Interviewer: The target is a helix-turn-helix transcriptional regulator from Gordonibacter sp.: MLTIAAVFALNESTFAQRRIFADLDLSMPEQSMFASIDAGCTTLGQQRGLTTREVEVLQLLCKGRSTSYIAESLFISENTVRSHAKHIYAKLDVHSKQKILDLIAAH

The starting binder is: PLSPRLRQAVEELLWILNQIDDPGLDRERRRAAAGTRRALAEDRDDRAAIRELVRQAIDLVRRYSGMSPKLKQIMISFLEKLRAALA

Here is the predicted structure of the unmutated complex.
């Protein structure tokens, strides 16, 4: 076997694919909408006194996840998710997810 | 099949389409979203089809009056880069 590094390089088709992604100019971590949402929610949570759990719920809400999806993902009940959402809206002084997205975008 | 990076970009395209909440745009939004879900389900690297979905999304975002100009700018910037990369 060639070196493990050479095998990984060949198996990933990495050089051609990386060149394609570089030409694509999609820096996925830097330009990903979901990564930007996660970071914005964290910053907004710090500024507005959200708990760690509330930030986790906020991130999933902003990505359009359902109450049942969030409950399963965080191992809590749907009622607990709704309670977190109520507290989040109160602490952010907003009435809709769209307003939260606008707050994140303003930062 | 879609590469992981292209699949994520198409998932984010679907997310953008789902932020458009305007009765006057709803038929066009639903059609674009259905096409985007189909592209994900078929898992086929059809760049021309995906590029057309991106064009439709840009048009919808520009016409939607219910989000802030800054959020529009962020979404359109992402979509324009995706469209150029799929050319």
């Amino acid at each position: 076997m060639l070196t493990i590094a050479a095998v990984f390089a060949l198996n990933e088709s990495t050089f051609a694919q990386r060149r394609i992604f570089a030409d694509l100019d999609l820096s996925m971590p830097e330009q990903s909408m979901f990564a930007s949402i996660d970071a914005g929610c964290t910053t907004l949570g710090q500024q507005r006194g959200l708990t760690t759990r509330e930030v986790e719920v906020l991130q999933l809400l902003c990505k359009g996840r359902s109450t049942s999806y969030i409950a399963e993902s965080l191992f809590i009940s749907e009622n607990t998710v709704r309670s977190h959402a109520k507290h989040i809206y109160a602490k952010l002084d907003v009435h809709s997810k769209q307003k939260i997205l606008d707050l994140i975008a303003a930062h | 099949p879609l590469s992981p990076r292209l699949r994520q970009a198409v998932e984010e395209l679907l997310w953008i389409l789902n932020q458009i909440d305007d009765p006057g745009l709803d038929r066009e939004r639903r059609r674009a979203a259905a096409g985007t879900r189909r592209a994900l389900a078929e898992d086929r690297d059809d760049r021309a089809a995906i590029r057309e979905l991106v064009r439709q999304a840009i048009d919808l975002v520009r016409r939607y009056s219910g989000m802030s100009p800054k959020l529009k700018q962020i979404m359109i910037s992402f979509l324009e880069k995706l469209r150029a990369a799929l050319a």

Designer: All structures and binding effects here are computed predictions, not measurements.

Interviewer: Binder Ala85, in helix 4, grazes target Leu24. Does p.Ala85Met impair binding?

Designer: No, predicted binding is left intact. Methionine reaches target Ser27 and Met28 without a clear benefit, so alanine stays.

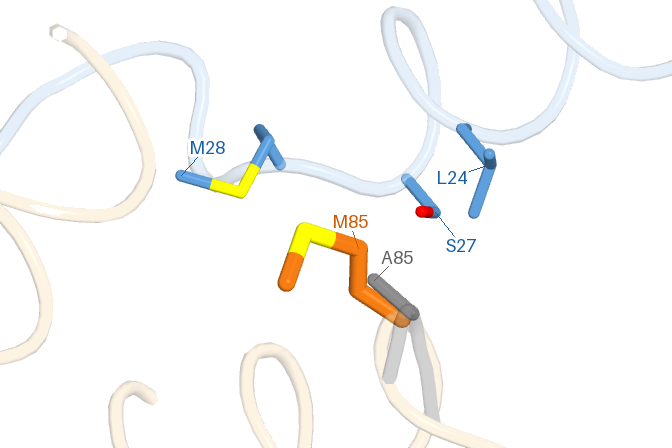
The p.Ala85Met site, with the old side chain gray, the new orange, and target Leu24, Ser27 and Met28 blue. Only one of the repeated predictions is pictured each time, with dashes for its possible hydrogen bonds; a bond that most other predictions lack is treated as absent in the text.

Interviewer: Binder Ala9, in helix 1, brushes target Met28. Does binding survive p.Ala9Gly intact?

Designer: No, it is predicted to weaken. Glycine makes no lasting contact, and its flexibility may loosen the helix.

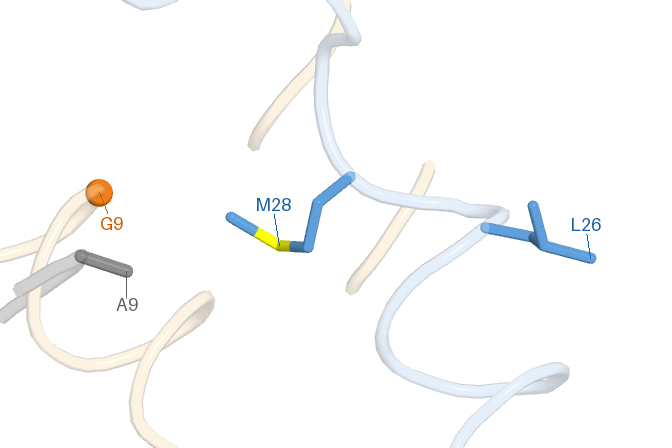
The p.Ala9Gly site with target Leu26 and Met28.

Interviewer: In helix 1, binder Glu12 lies against target Ser32, Met33 and Phe34, hydrogen-bonding to the serine and the other two's backbone. Binder Ala85 grazes target Leu24. Claim: p.Glu12Lys/p.Ala85Gly binds about as well as the baseline. True or false?

Designer: False; predicted binding is far worse, with no reliable placement. Lysine cannot accept backbone hydrogen bonds as glutamate can, a plausible cause, though glycine may contribute.

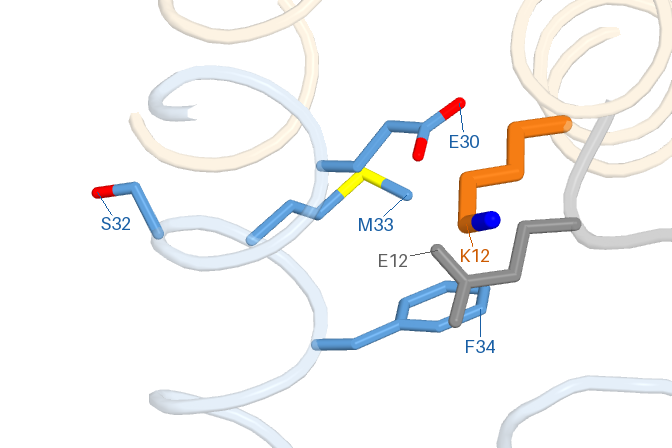
The p.Glu12Lys site with target Ser32, Met33 and Phe34.

Interviewer: Binder loop residue Ser68 hydrogen-bonds to target Asp102, while Leu82 in binder helix 4 has no stable partner. Does p.Ser68Thr/p.Leu82Phe impair binding?

Designer: Yes, severely in the prediction, and no trustworthy complex emerges. Threonine's extra methyl might crowd the loop, but neither replacement is isolated.

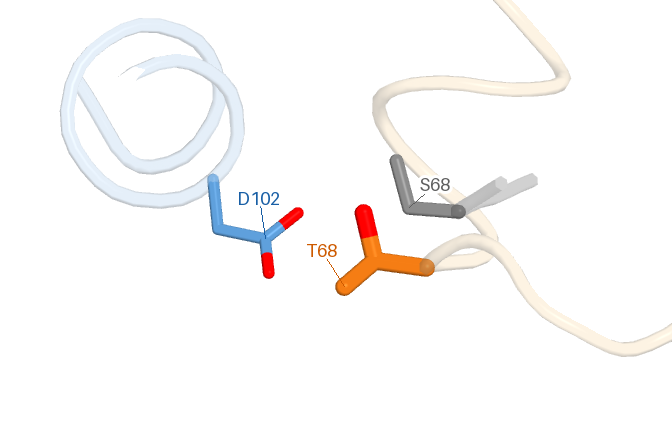
The p.Ser68Thr site with target Asp102.

Interviewer: Binder Ile74, in helix 4, rests against target Met33 and Ala105. Does binding survive p.Ile74Asn?

Designer: Yes, and predicted binding improves, making this the baseline. Asparagine only skims those residues, so contacts don't explain the gain.

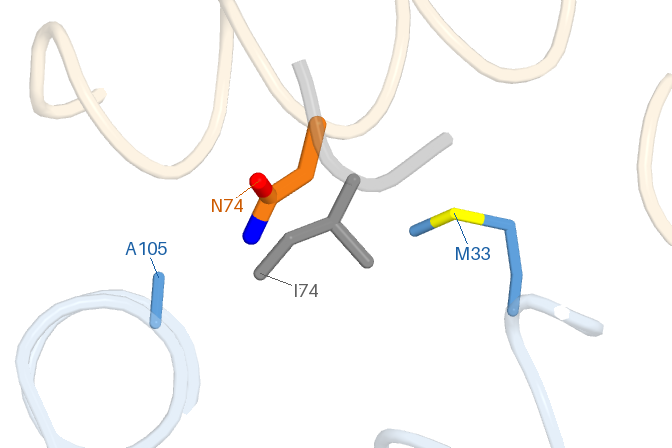
The p.Ile74Asn site with target Met33 and Ala105.

Interviewer: Binder Asn74 has those light contacts, and Leu82 now brushes target Met28 and Pro29. True or false: p.Asn74Met/p.Leu82Tyr roughly matches the baseline?

Designer: False; this candidate is predicted to bind better and becomes the baseline. Methionine meets target Met33, and tyrosine covers target Met28 and Pro29. Binder Arg5 gains contact with target Ser32 and a hydrogen bond to Pro29's backbone, while binder Ile16 reaches target Met33. Fuller hydrophobic packing probably helps, though the credit cannot be divided.

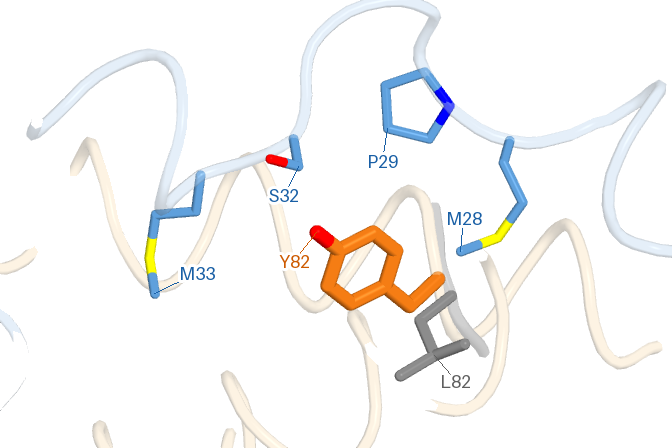
The p.Leu82Tyr site with target Met28 and Pro29.

Interviewer: Binder Arg44, in a loop, makes no sustained target contact. Does p.Arg44Val impair binding?

Designer: No, modelled binding holds level. Valine is likewise unengaged, although binder Pro4 now meets target Phe21. The baseline stands.

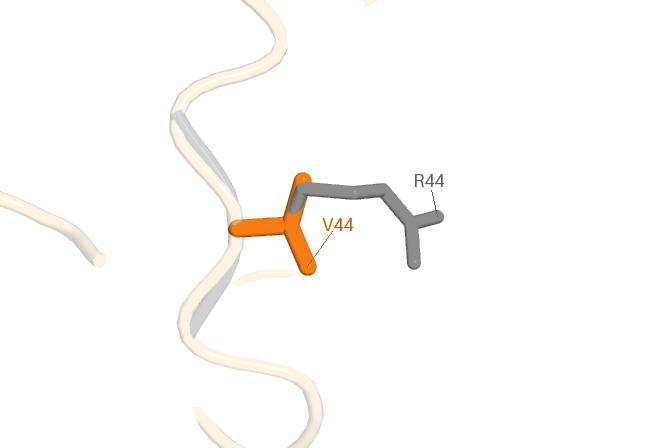
The p.Arg44Val site, old binder overlaid on the new pose, with no target residue nearby.

Interviewer: In binder helix 1, Glu11 grazes target Phe34, and Glu12 hydrogen-bonds to target Ser32 through Phe34. Does binding survive p.Glu11Gly/p.Glu12Val intact?

Designer: No, predicted binding falls sharply, leaving the binder's placement uncertain. Valine's side chain cannot make those bonds, and glycine may destabilize the helix.

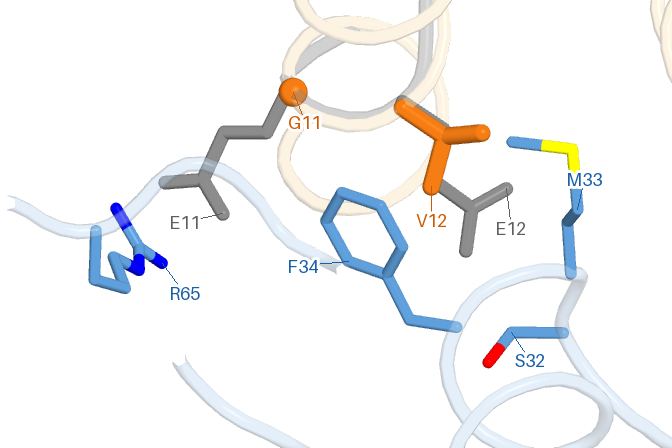
The p.Glu11Gly/p.Glu12Val candidate overlaid on the earlier pose, with target Ser32, Met33, Phe34 and Arg65.

Interviewer: In helix 1, binder Arg5 touches target Asp25, Met28 and Ser32 and bonds to Pro29's backbone. Binder Gln8 skims target Ser32 and Phe34. True or false: p.Arg5Glu/p.Gln8His binds like the baseline?

Designer: False; computed binding is far worse. Histidine hydrogen-bonds to target Ser32 and meets Phe34, but glutamate disengages, perhaps repelled by target Asp25. Binder Tyr82 and Ala85 also lose target Met28 and Ser27, respectively.

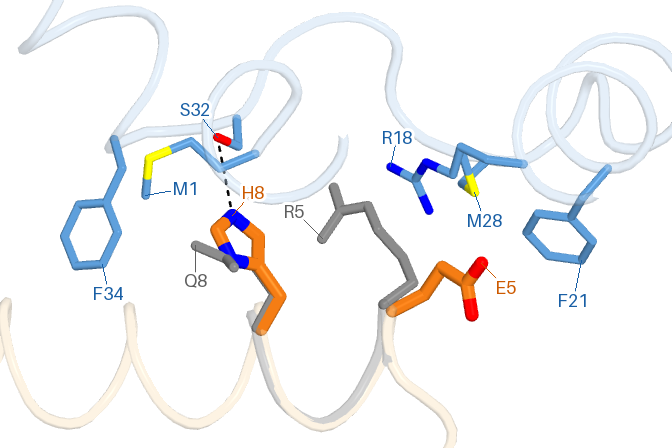
The p.Arg5Glu/p.Gln8His sites, old binder overlaid on the new pose, with target Met28, Ser32 and Phe34.

Interviewer: At that same arginine, does p.Arg5Lys impair binding?

Designer: No, expected binding is about equal. Lysine keeps target Asp25 and Met28 without the backbone bond, suggesting that a long, positive side chain suffices. Arginine stays.

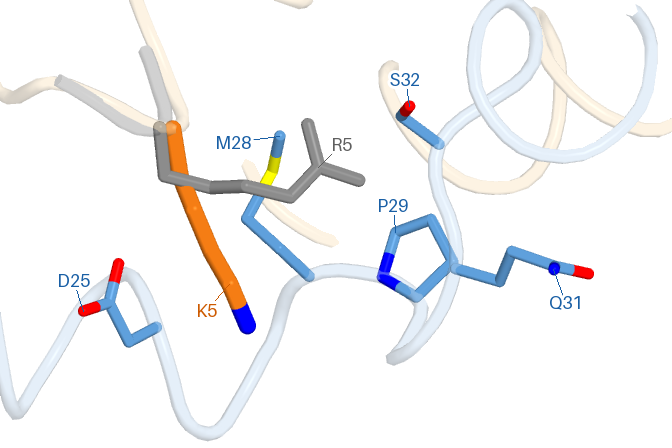
The p.Arg5Lys site with target Asp25, Met28 and Pro29.

Interviewer: Binder Arg5 and Tyr82 both contact target Met28 and Pro29. Does binding survive p.Arg5Leu/p.Tyr82Phe intact?

Designer: No, it weakens greatly in the prediction. Phenylalanine keeps both contacts, leucine only Met28, and binder Ile16, Lys70 and Phe78 each lose a partner. Removing the positive charge may be responsible, but so may removing tyrosine's hydroxyl.

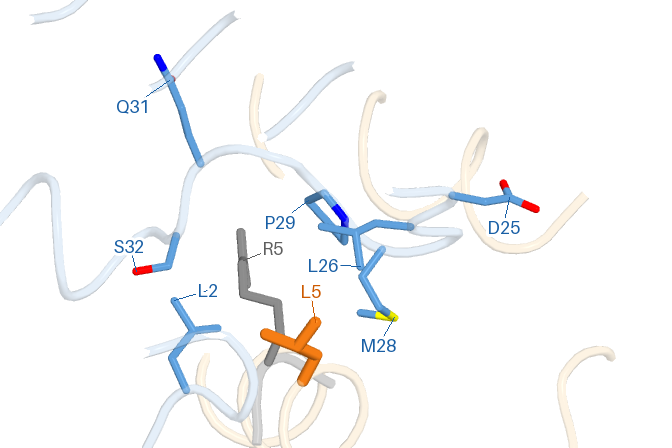
The p.Arg5Leu site with target Asp25, Met28 and Pro29.

Interviewer: Binder Phe78, in helix 4, lies against target Ser32, Met33 and Ser36. True or false: p.Phe78Tyr and the baseline bind about equally?

Designer: True, as modelled. Tyrosine trades target Ser36 for Pro29 and hydrogen-bonds to Gln31's backbone, while binder Lys70 loses target Ala106. Either ring seems suitable, and phenylalanine stays.

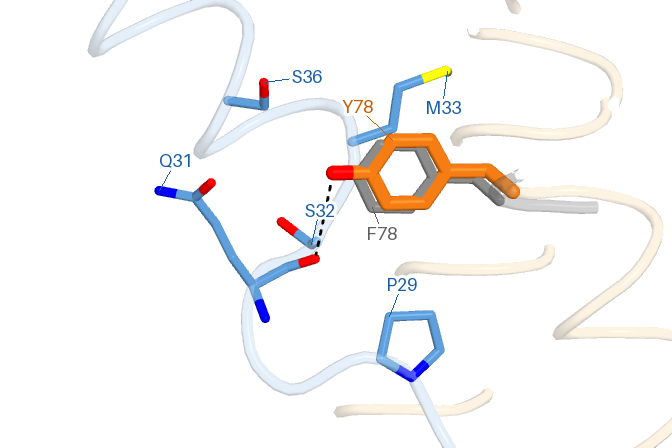
The p.Phe78Tyr site with target Pro29, Gln31, Ser32, Met33 and Ser36.

Interviewer: In helix 4, binder Leu71 contacts target Leu101 and Ala105, and binder Ala85 now meets target Ser27 and Met28. Does p.Leu71Val/p.Ala85Gln impair binding?

Designer: Yes, the predicted loss is large. Valine swaps target Ala105 for Asp102, and glutamine keeps only Met28. Binder Gln8 gains a hydrogen bond to target Ser32, but binder Arg5 loses Ser32 and its backbone bond, and binder Lys70 loses target Ala105. The altered sizes may disturb how the helices seat.

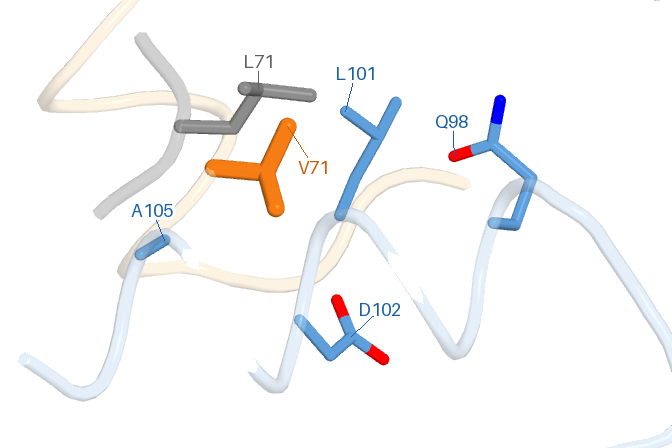
The p.Leu71Val site with target Leu101, Asp102 and Ala105.

Interviewer: Binder Glu12 bonds to target Ser32 through Phe34, and binder Arg47, in helix 3, touches target Leu24. Does binding survive p.Glu12Asn/p.Arg47Glu intact?

Designer: No, predicted binding is far weaker, with no dependable arrangement. Shorter, neutral asparagine probably cannot reproduce glutamate's bonds, though the charge reversal could also matter.

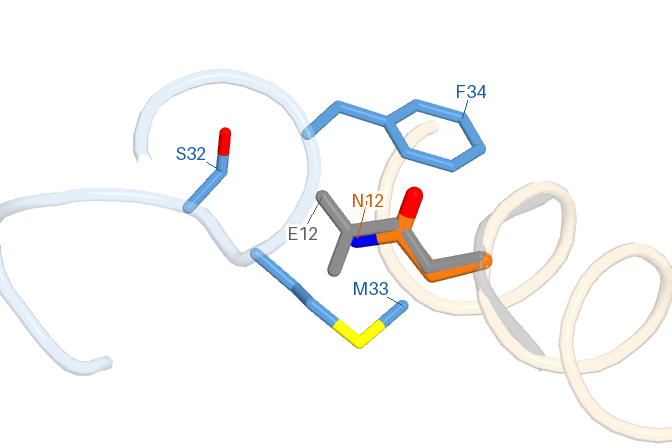
The p.Glu12Asn site overlaid on the earlier pose, with target Ser32, Met33 and Phe34.

Interviewer: Binder Gln8 skims target Ser32 and Phe34, and binder Lys70, in helix 4, rests on target Ala105 and Ala106. True or false: p.Gln8Val/p.Lys70Ser roughly matches the baseline?

Designer: False; predicted binding improves, and both replacements carry forward. Valine brushes target Ser32 and serine keeps Ala105. These sparser contacts leave the gain unexplained.

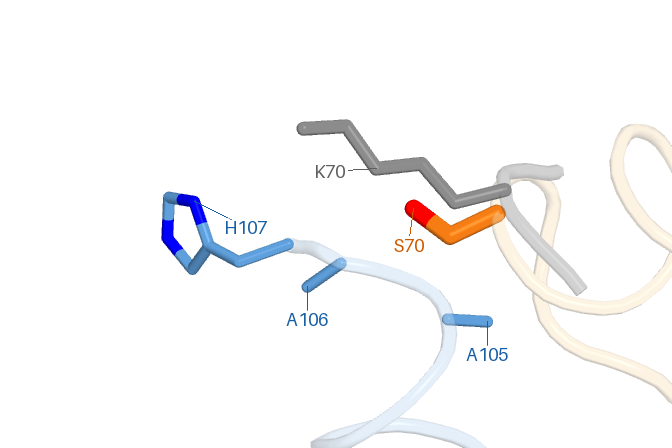
The p.Lys70Ser site with target Ala105, Ala106 and His107.

Interviewer: Binder Arg5 still engages target Asp25, Met28, Pro29 and Ser32, while binder Phe78 covers target Pro29, Ser32 and Met33. Does p.Arg5Ala/p.Phe78Ile impair binding?

Designer: Yes, computed binding drops steeply, and the binder shifts. Both positions lose target Pro29 and Ser32. Binder Leu6 and Arg47 leave target Leu24, and binder Ile16 leaves target Met33. The larger side chains may have held the orientation.

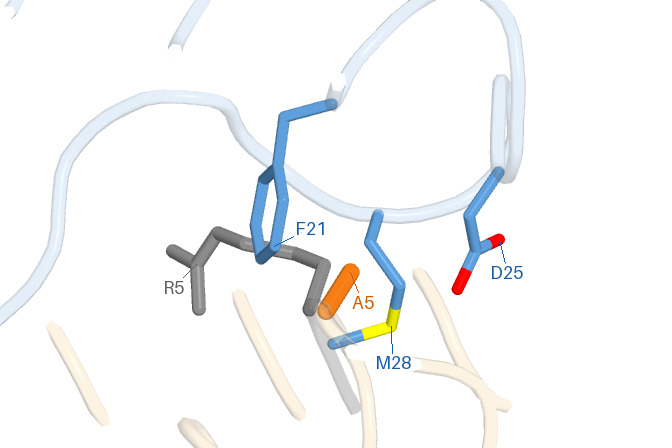
The p.Arg5Ala site, old binder overlaid on the new pose, with target Phe21, Asp25 and Met28.

Interviewer: Binder Met74 sits against target Met33 and Ala105. Does binding survive p.Met74Thr intact?

Designer: No, it is predicted to weaken. Threonine merely grazes Ala105. Like isoleucine, it branches next to the backbone, which may suit this helical site less than asparagine or methionine does.

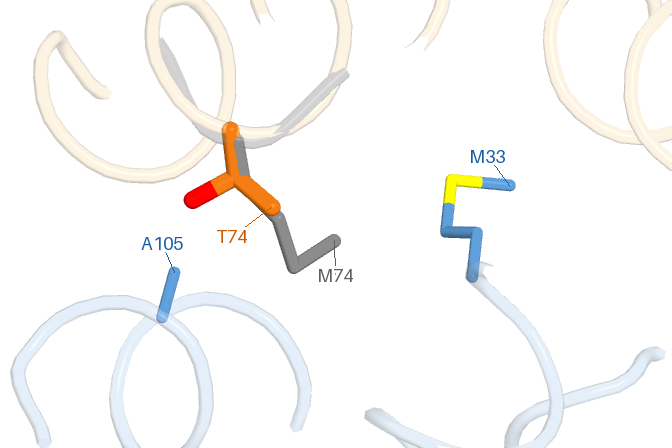
The p.Met74Thr site with target Met33 and Ala105.

Interviewer: Which candidate is best overall?

Designer: The one carrying p.Gln8Val/p.Lys70Ser/p.Ile74Met/p.Leu82Tyr, with a confidently modelled interface and far better predicted binding than the start: PLSPRLRVAVEELLWILNQIDDPGLDRERRRAAAGTRRALAEDRDDRAAIRELVRQAIDLVRRYSGMSPSLKQMMISFLEKYRAALA

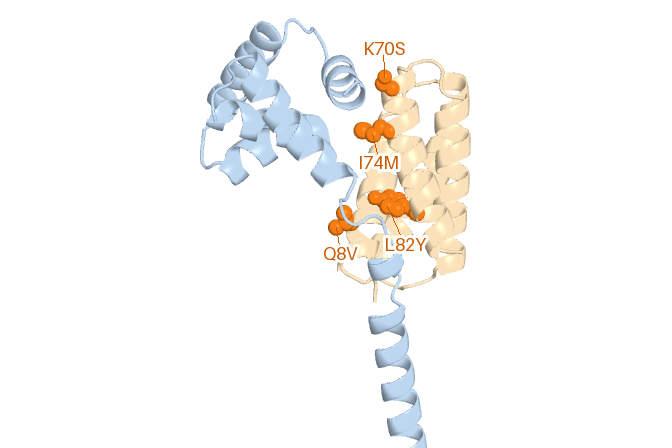
The final complex, target pale blue and binder pale orange, with changed side chains as orange spheres.

Interviewer: What does this target want from a binder?

Designer: In binder helix 1, the predictions favor Glu12, hydrogen-bonding to target Ser32 through Phe34, and arginine or lysine at position 5, near target Asp25. Binder Trp15, never varied, spans target Met33, Phe34, Ile37, Lys63 and Leu101 and bonds to Cys62's backbone.

In helix 4, they favor hydrophobic cover: Leu71 on target Leu101 and Ala105, Met74 and an aromatic ring at 78 on target Met33, and Tyr82 on target Met28 and Pro29. Binder Ser68 adds a hydrogen bond to target Asp102, and binder Val8 and Ser70 are favored as a pair.

They disfavor glycine at binder position 9 and isoleucine or threonine at 74. Replacing Glu12, removing the positive charge at 5, or putting similarly branched residues at 68, 71 or 78 also looks risky, though that evidence comes entirely from paired replacements.